# Fitting a nanobody to XisI

How does a binder cover greasy side chains without stranding the charges beside them? That was the problem posed by this site on the XisI protein from an unclassified Limnothrix, where hydrophobic residues lie among acids and arginines that are costly to take out of water.

The target: MAGDVNFRQAIQTVFQRYVGLARTDRGVELIAVCDGETGNYLLMNVGWSGRDRIHSVVVHLRAIGEQIRVEWNGTDTLIDDLIELGLREEDFVPASARSPLSAIAG

The starting nanobody: QVQLAETGGGLVQPGGARTLSCAASESFRFPLKMGWYRQAPGKPRELVAEISIFGRIRYGDSLKGRFTISRDNAANTVNLQMNNLAPEDTALYYCNAEVLRVLGFESYWGQGTQVTVSS

Predicted structure:
């Protein structure tokens, strides 16, 4: 039951909400990179702030099996917004050198 | 650049009510969450209430049932209704907004509005 929610759809929905609320801020965009083939989902700031190159990850999630590994989360809202769409807190695992999805021990 | 203006503080009698309001400047790019924190002298700052742009609400543990938060996205404001106030609610109340900026997630704070409950 806890694994019946379509992770891809939930992540894409939240990402599109964030992208839709964001505005281009003097040459910087928030973009969503959603790759269902590898299970990698990213939100990135891309562009230029004056002379400074902006190219940074805001969110990186990996859907691996029945779980979502949180590789990077630069928001205070992402996990709660996903849970509101039907995911459970236990669906999320932190980034780690050790996990069932990666047998590399720390 | 991003400014938060709190209003509604002041002196109130025990058992009384107050509504605090916080308006965010229109320069906010992406205000994912807004809310209220408070700090009494000699105590750590604590969460009072927060509400996301999509309506998800969270209250501080000791404050449930007496306080209600609401958000008007069109006016870019957040309001805190406080009922049945007691002396332990005396504190400086801060508005907070959490926004997604070009350098990531950023937190902005108002200067605070004092609520004083006395007999």
């Amino acid at each position: 039951m806890a694994g019946d929610v379509n992770f891809r759809q939930a992540i894409q929905t939240v990402f599109q909400r964030y992208v839709g609320l964001a505005r281009t801020d003097r040459g910087v965009e928030l973009i969503a990179v959603c790759d269902g083939e590898t299970g990698n989902y990213l939100l990135m700031n891309v562009g230029w702030s004056g002379r400074d190159r902006i190219h940074s990850v805001v969110v990186h999630l990996r859907a691996i099996g029945e779980q979502i590994r949180v590789e990077w989360n630069g928001t205070d809202t992402l996990i709660d917004d996903l849970i509101e769409l039907g995911l459970r807190e236990e669906d999320f695992v932190p980034a780690s050198a050790r996990s069932p999805l990666s047998a590399i021990a720390g | 650049q991003v400014q938060l203006a709190e209003t509604g503080g002041g002196l109130v009698q025990p058992g009384g009510a107050r509504t605090l309001s916080c308006a965010a400047s229109e320069s906010f790019r992406f205000p994912l969450k807004m809310g209220w924190y408070r700090q009494a002298p000699g105590k750590p700052r604590e969460l009072v209430a927060e509400i996301s742009i999509f309506g998800r609400i969270r209250y501080g543990d000791s404050l449930k049932g007496r306080f209600t938060i609401s958000r008007d996205n069109a006016a870019n404001t957040v309001n805190l209704q406080m009922n049945n106030l007691a002396p332990e609610d005396t504190a400086l109340y801060y508005c907070n907004a959490e926004v997604l900026r070009v350098l990531g997630f950023e937190s902005y704070w108002g200067q605070g509005t004092q609520v004083t409950v006395s007999s």

Nothing here was measured; structures and binding effects alike were computational predictions. Each variant was made from the working design, the best so far, and compared with it. All changes were to the binder, whose binding loops are CDR1, CDR2 and CDR3. Numbering is sequential along each chain.

## Val102→Arg and Phe105→Tyr

We begin in CDR3 with Val102→Arg and Phe105→Tyr. The starting nanobody had no reliable placement on XisI, so we cannot say what its residues touched. Computationally, this variant bound unfavorably compared with the working design. It also lacked a dependable pose, leaving the loss unexplained.

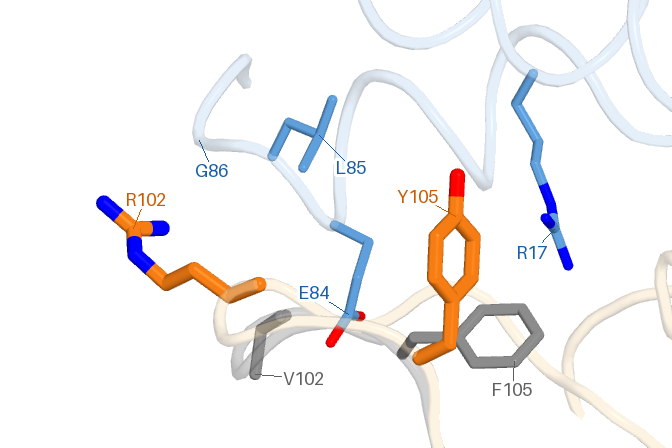
Val102→Arg and Phe105→Tyr, with old side chains gray, new ones orange, and target Arg17, Glu84 and Leu85 blue. Throughout, dashed lines are the polar contacts of just the one model drawn; the text goes by what most predictions agree on, which may be fewer bonds.

## Arg29→Tyr and Phe30→Leu

In CDR1, Arg29→Tyr removed a charge and Phe30→Leu removed a ring. Per the model, the pair probably left recognition of the target intact. The pose stayed uncertain, and the variant was not kept.

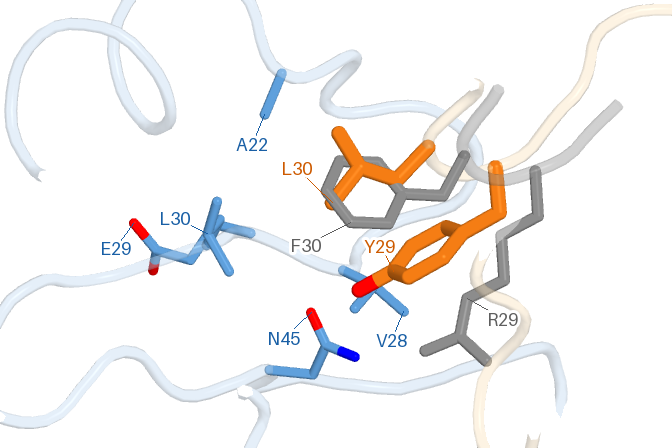
Arg29→Tyr and Phe30→Leu, with target Ala22, Val28 and Glu29.

## Arg29→Glu and Leu103→Glu

Arg29→Glu and Leu103→Glu put acids into CDR1 and CDR3. Carrying both, the modelled complex appeared less stable than the working design's, with no trustworthy contacts to say why.

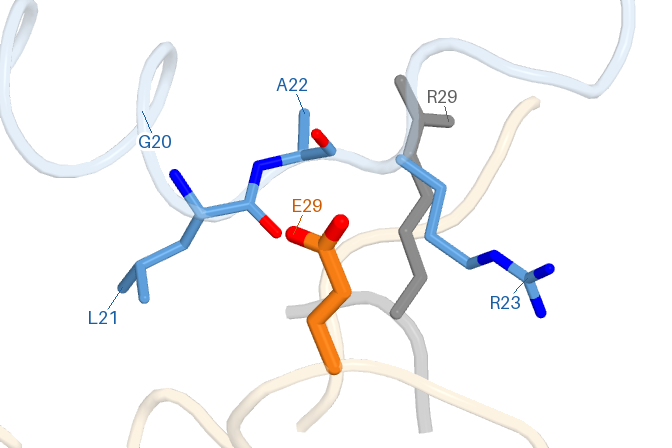
Arg29→Glu, with target Leu21, Ala22 and Arg23.

## Leu32→Phe and Val102→Arg

Leu32→Phe enlarged a CDR1 side chain, while Val102→Arg added length and charge in CDR3. With these changes, the binder was expected to bind less tightly. Its placement remained unresolved.

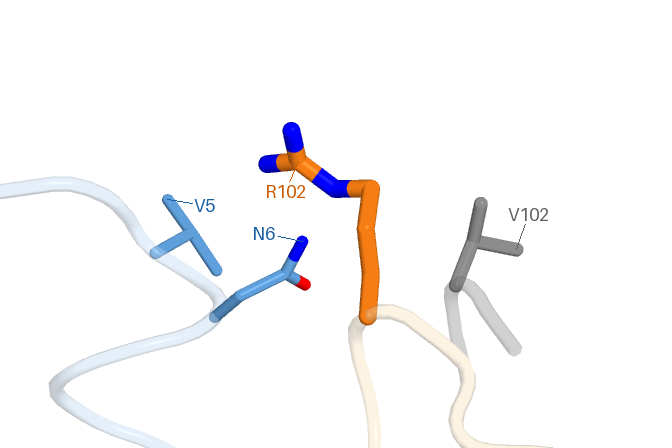
Val102→Arg, with target Val5 and Asn6.

## Leu100→Glu and Val102→Lys

Leu100→Glu and Val102→Lys turned two hydrophobic CDR3 residues into charged ones. The thing to know about this pair is that it weakened the predicted interaction. Perhaps the loop needed its greasy surface, though no firm pose backed that inference.

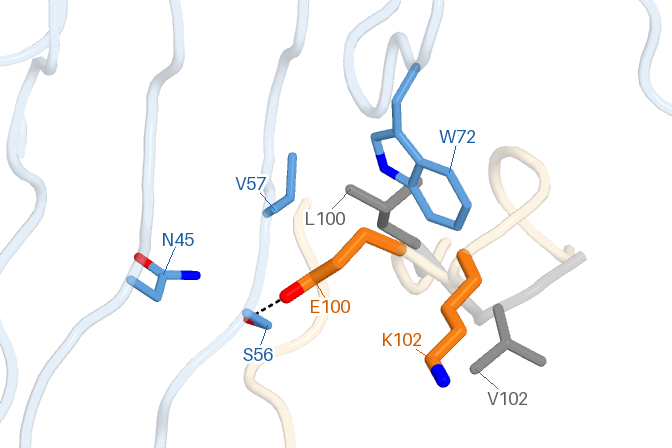
Leu100→Glu and Val102→Lys, with target Asn45, Ser56 and Trp72.

## Phe30→Ile and Arg56→Ile

Phe30→Ile and Arg56→Ile placed branched hydrocarbon side chains in CDR1 and CDR2. This binder was predicted to bind less avidly than the working design. The geometry was too uncertain to suggest a cause.

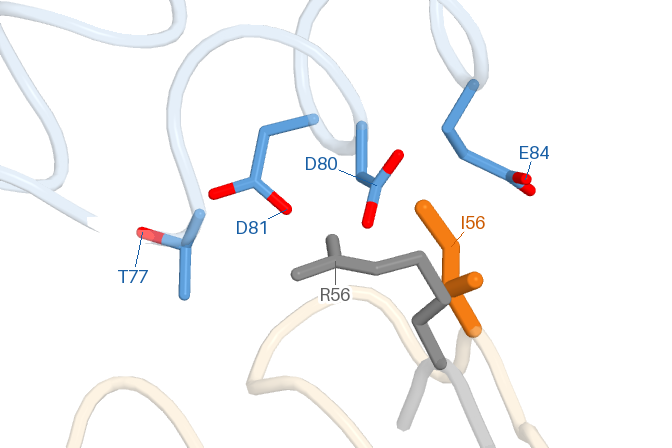
Arg56→Ile, with target Asp80, Asp81 and Glu84.

## Arg56→Asn and Gly104→Ser

Arg56→Asn removed a CDR2 charge, and Gly104→Ser replaced a flexible CDR3 glycine. Computationally, the binder carrying them bound less favorably, again without an interpretable pose. The starting sequence remained the working design.

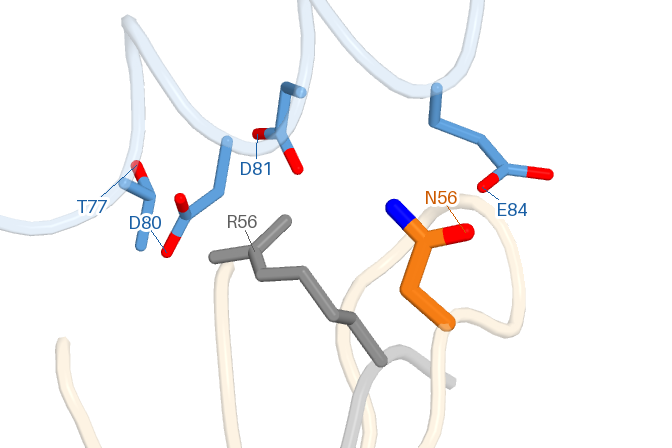
Arg56→Asn, with target Asp80, Asp81 and Glu84.

## Phe28→Trp and Phe30→Leu

Phe28→Trp and Phe30→Leu enlarged one CDR1 side chain and shrank another. Per the model, they probably enhanced recognition of the target, and both were carried forward.

Now we had a credible pose. Binder Trp28 lay against target Val28, Ser49 and Ile54, while binder Leu30 just grazed target Leu21 and Arg23. The broad indole may have helped settle the loop, but neither change was tested alone.

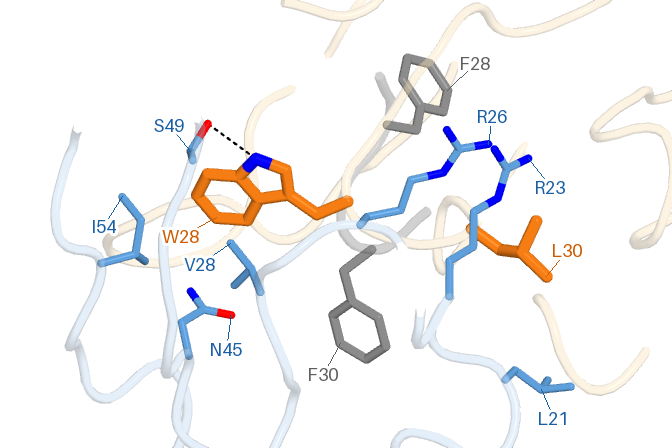
Phe28→Trp and Phe30→Leu, with target Leu21, Arg23, Val28 and Ile54.

## Leu30→Gly and Phe54→Tyr

Leu30→Gly deleted that lightly engaged side chain. Phe54→Tyr added a hydroxyl to a CDR2 ring resting on target Arg17, Tyr18, Leu21 and Asp81. Carrying both, the modelled complex appeared far less stable. The defined pose was lost, possibly because glycine loosened CDR1 or because the hydroxyl was costly to bury.

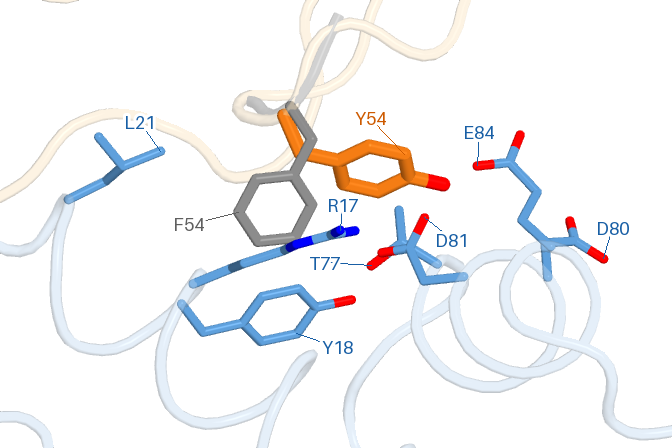
Phe54→Tyr, with target Arg17, Tyr18, Leu21 and Asp81.

## Leu32→Phe and Val102→Arg

Leu32→Phe and Val102→Arg returned in the new background. Binder Leu32 touched target Tyr18 and Thr75; binder Val102 touched target Ile54 and made a backbone hydrogen bond to target Ser56. With these changes, the binder was expected to bind far less tightly. No reliable pose survived, suggesting that one or both positions had little room to spare.

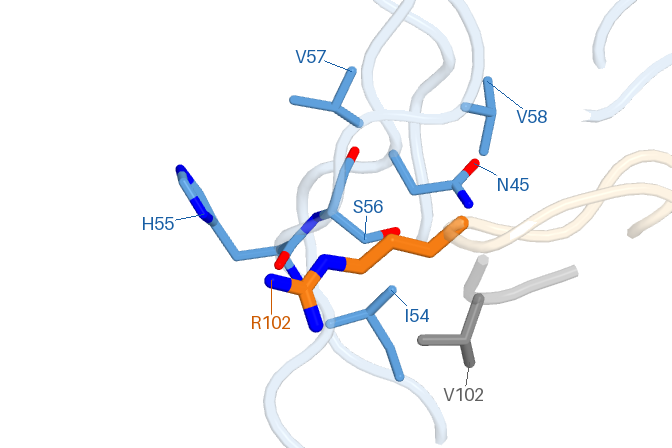
Val102→Arg, with target Asn45, Ile54 and Ser56.

## Trp28→Ile and Glu98→Lys

Trp28→Ile removed the indole from target Val28, Ser49 and Ile54. Glu98→Lys reversed a CDR3 charge that sat near another acid, target Asp76. The thing to know about this pair is that it greatly strengthened the predicted interaction. Both joined the working design.

Binder Lys98 only brushed target Asp76, so any benefit there probably came from relieving repulsion. CDR1 also rearranged: binder Ile28 and Arg29 made backbone hydrogen bonds to target Arg23, and binder Leu30 settled against target Tyr18 and Ala22. Some contacts went, including salt bridges from binder Glu26 to target Arg26 and from binder Arg56 to target Asp81. We cannot divide the credit between the two changes.

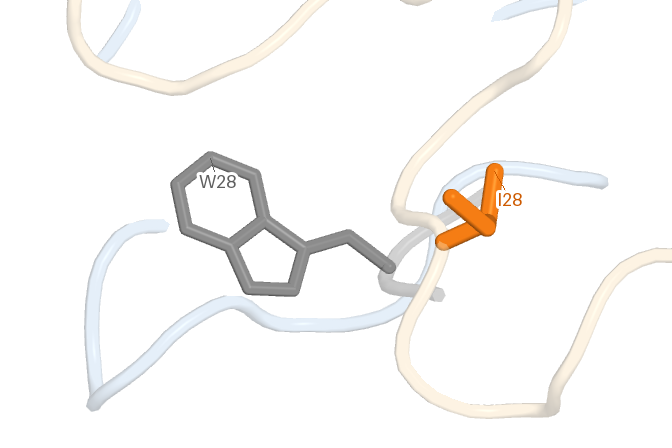
Trp28→Ile, with no target residue near enough to draw.

## Phe54→Met and Leu100→Ile

Phe54→Met replaced a ring now lying among the target's helical residues Val14, Arg17, Asp81, Glu84 and Leu85. Leu100→Ile reshaped a side chain resting on the target's strand residues Leu30 and Val58. This binder was predicted to bind far less avidly.

The methionine missed target Glu84 and Leu85, and the isoleucine traded target Leu30 for Thr75. Binder Ile53 and Val102 lost packing too. Both replacements were hydrophobic, so shape probably mattered beyond greasiness.

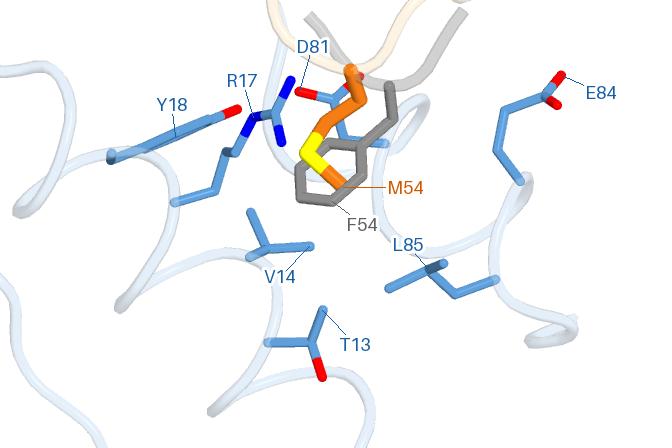
Phe54→Met, with target Val14, Arg17, Asp81 and Leu85.

## Leu30→Ile and Leu100→Phe

Leu30→Ile altered the binder's contact with target Tyr18, Leu21 and Ala22, and Leu100→Phe its contact with target Leu30 and Val58. Computationally, this variant bound much less favorably. It could not be placed reliably; branching nearer the backbone, or a bulky ring, may have spoiled a close fit.

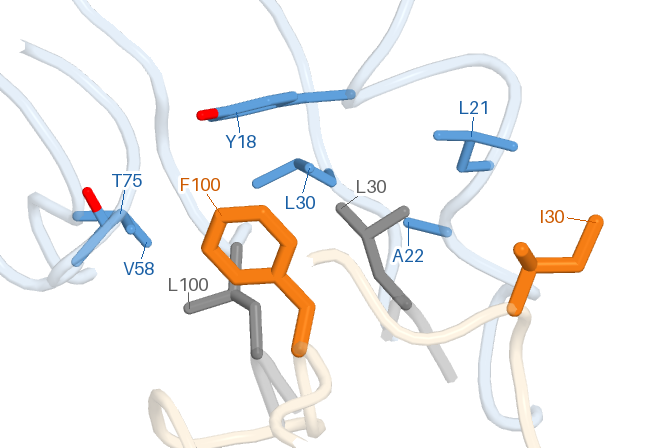
Leu100→Phe and Leu30→Ile, with target Tyr18, Leu21, Leu30 and Val58.

## Arg56→Leu and Phe105→Tyr

Arg56→Leu changed a residue leaning on target Asp80, and Phe105→Tyr a ring against target Thr75 and Asp76. Per the model, the pair probably left recognition about the same, and it was not kept.

Binder Tyr105 held the ring's contacts and added a hydrogen bond to target Asp76. Binder Leu56 touched target Asp80 and Glu84, while binder Phe54 lost the latter. A new bond may have offset the removal of a positive charge near acids.

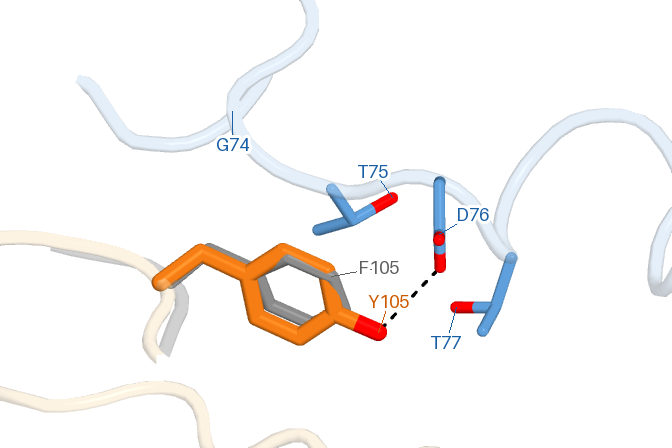
Phe105→Tyr, with target Thr75, Asp76 and Thr77.

## Leu103→Ser and Phe105→Tyr

Leu103→Ser replaced a CDR3 residue with no lasting target contact, while Phe105→Tyr again modified the ring against target Thr75 and Asp76. Carrying both, the modelled complex appeared more stable, and this became the working design.

The tyrosine again hydrogen-bonded to target Asp76, while the serine found no steady partner. Elsewhere, binder Glu26 gained a salt bridge to target Arg23, and binder Arg29 a hydrogen bond to the backbone of target Glu29, although binder Ser52, Phe54 and Val102 gave up contacts. The hydroxyl and the removal of an idle hydrophobic group may both have helped; neither was isolated.

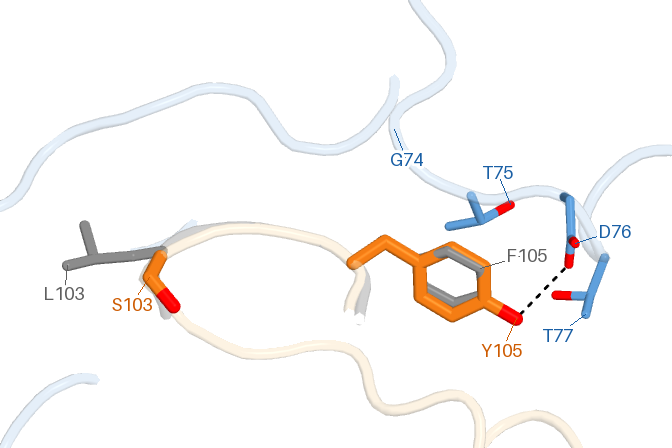
Phe105→Tyr and Leu103→Ser, with target Thr75, Asp76 and Thr77.

## Leu30→Ile and Leu32→Ile

Leu30→Ile and Leu32→Ile changed two leucines that shared target Tyr18, the second also reaching target Thr75 and Thr77. With these changes, the binder was expected to bind far less tightly. The pose became uncertain. Leucine and isoleucine are isomers, so the likely issue was where the side chain branched.

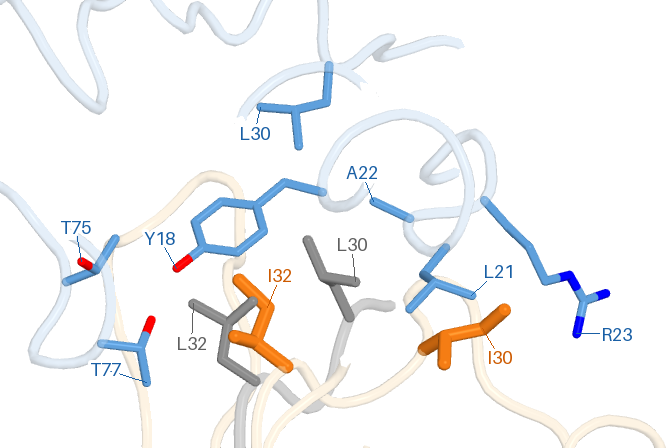
Leu32→Ile and Leu30→Ile, with target Tyr18, Leu21 and Thr75.

## Leu32→Phe and Phe54→Leu

Leu32→Phe added a ring where leucine met target Tyr18, Thr75 and Thr77. Phe54→Leu removed one from target Val14, Arg17, Asp81 and Leu85. The thing to know about this exchange is that it sharply weakened the predicted interaction. With no dependable pose, we can only suspect crowding at one spot or underfilling at the other.

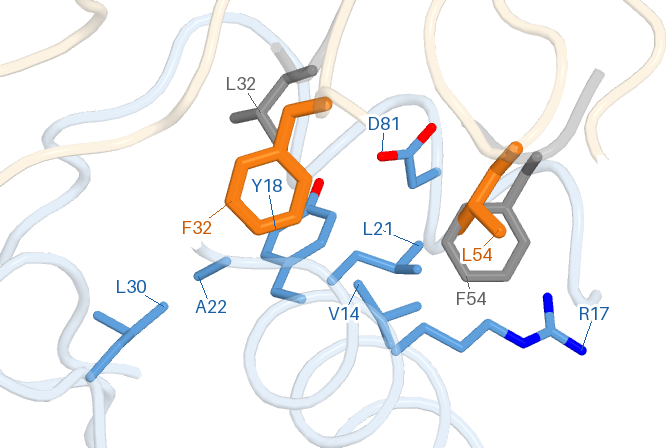
Phe54→Leu and Leu32→Phe, with target Val14, Arg17, Tyr18 and Asp81.

## Arg29→Thr and Leu100→Ile

Arg29→Thr shortened a residue that lay on target Asp25 and hydrogen-bonded to target Asn45 and the backbone of target Arg23, Val28 and Glu29. Leu100→Ile again altered the contact with target Leu30 and Val58. This binder was predicted to bind far less avidly, and its placement was unclear. Threonine probably could not span the arginine's network, though Leu100→Ile had also featured in an earlier large loss.

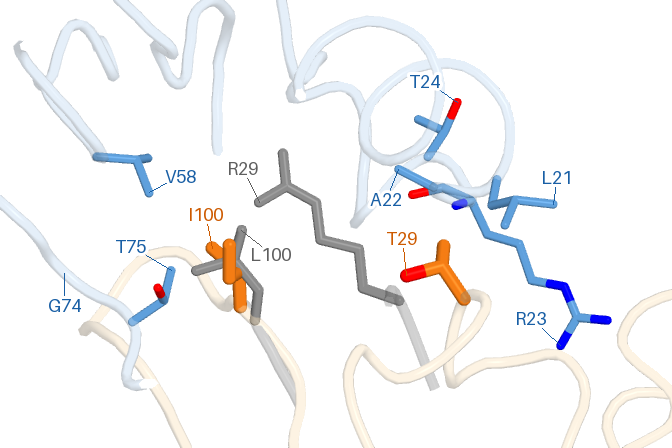
Arg29→Thr and Leu100→Ile, with target Ala22, Arg23, Val58 and Thr75.

## Leu32→Phe and Val102→Arg

Leu32→Phe and Val102→Arg came up again. The leucine still met target Tyr18, Thr75 and Thr77, while the valine now lay against target Asp25, Val28 and Ile54. Computationally, the variant bound far less favorably, with no settled pose. The pair had lost ground in every background tried, plausibly through excess bulk.

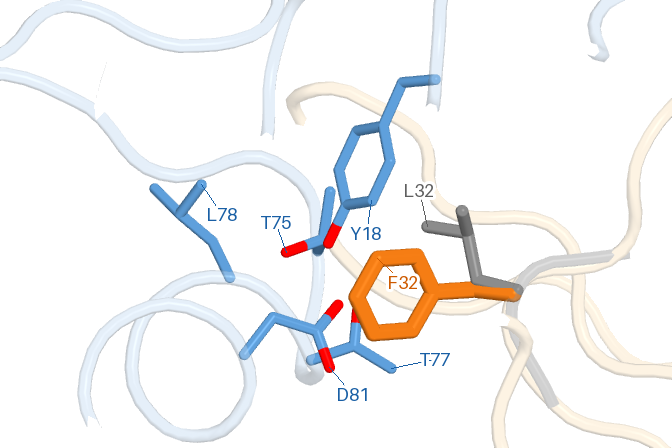
Leu32→Phe, with target Tyr18, Thr75 and Thr77.

## Phe28→Ile, Phe30→Leu, Glu98→Lys, Leu103→Ser and Phe105→Tyr together

The best design overall carried these changes from the start: QVQLAETGGGLVQPGGARTLSCAASESIRLPLKMGWYRQAPGKPRELVAEISIFGRIRYGDSLKGRFTISRDNAANTVNLQMNNLAPEDTALYYCNAKVLRVSGYESYWGQGTQVTVSS

It was predicted to bind far better than the starting nanobody, with moderate confidence in its interface.

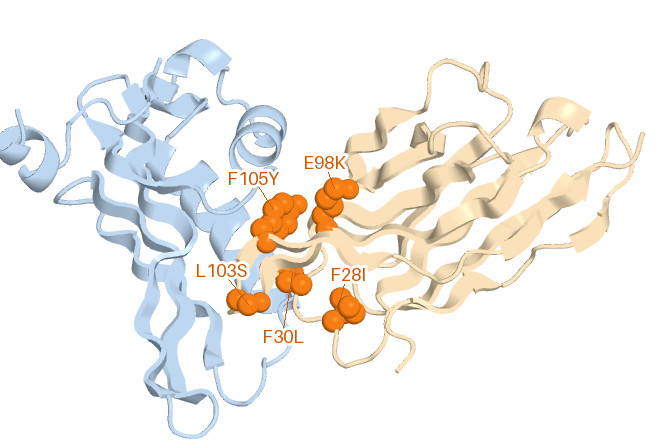
The final complex, with the target pale blue, the binder pale orange and the changed side chains as orange spheres.

So what does XisI want from a binder? The predictions favored closely fitted hydrophobic side chains: leucines at binder positions 30 and 32 around target Tyr18, binder Ile53 and Phe54 against the helices, and binder Leu100 and Val102 against the strands.

Around that core, they favored complementary polar groups. Binder Arg29 reached the target's backbone, and binder Glu26 paired with target Arg23. Binder Lys33, Arg56 and Arg101 met the target's aspartates, and binder Tyr105 hydrogen-bonded to target Asp76. The favored design also had isoleucine at binder position 28, lysine at 98 and serine at 103.

The predictions argued against an acid near target Asp76, extra bulk at binder position 32, a long charged side chain at 102, and even conservative swaps of binder Leu30, Phe54 or Leu100. Since every change came with a partner, each of these single-position lessons remains an inference.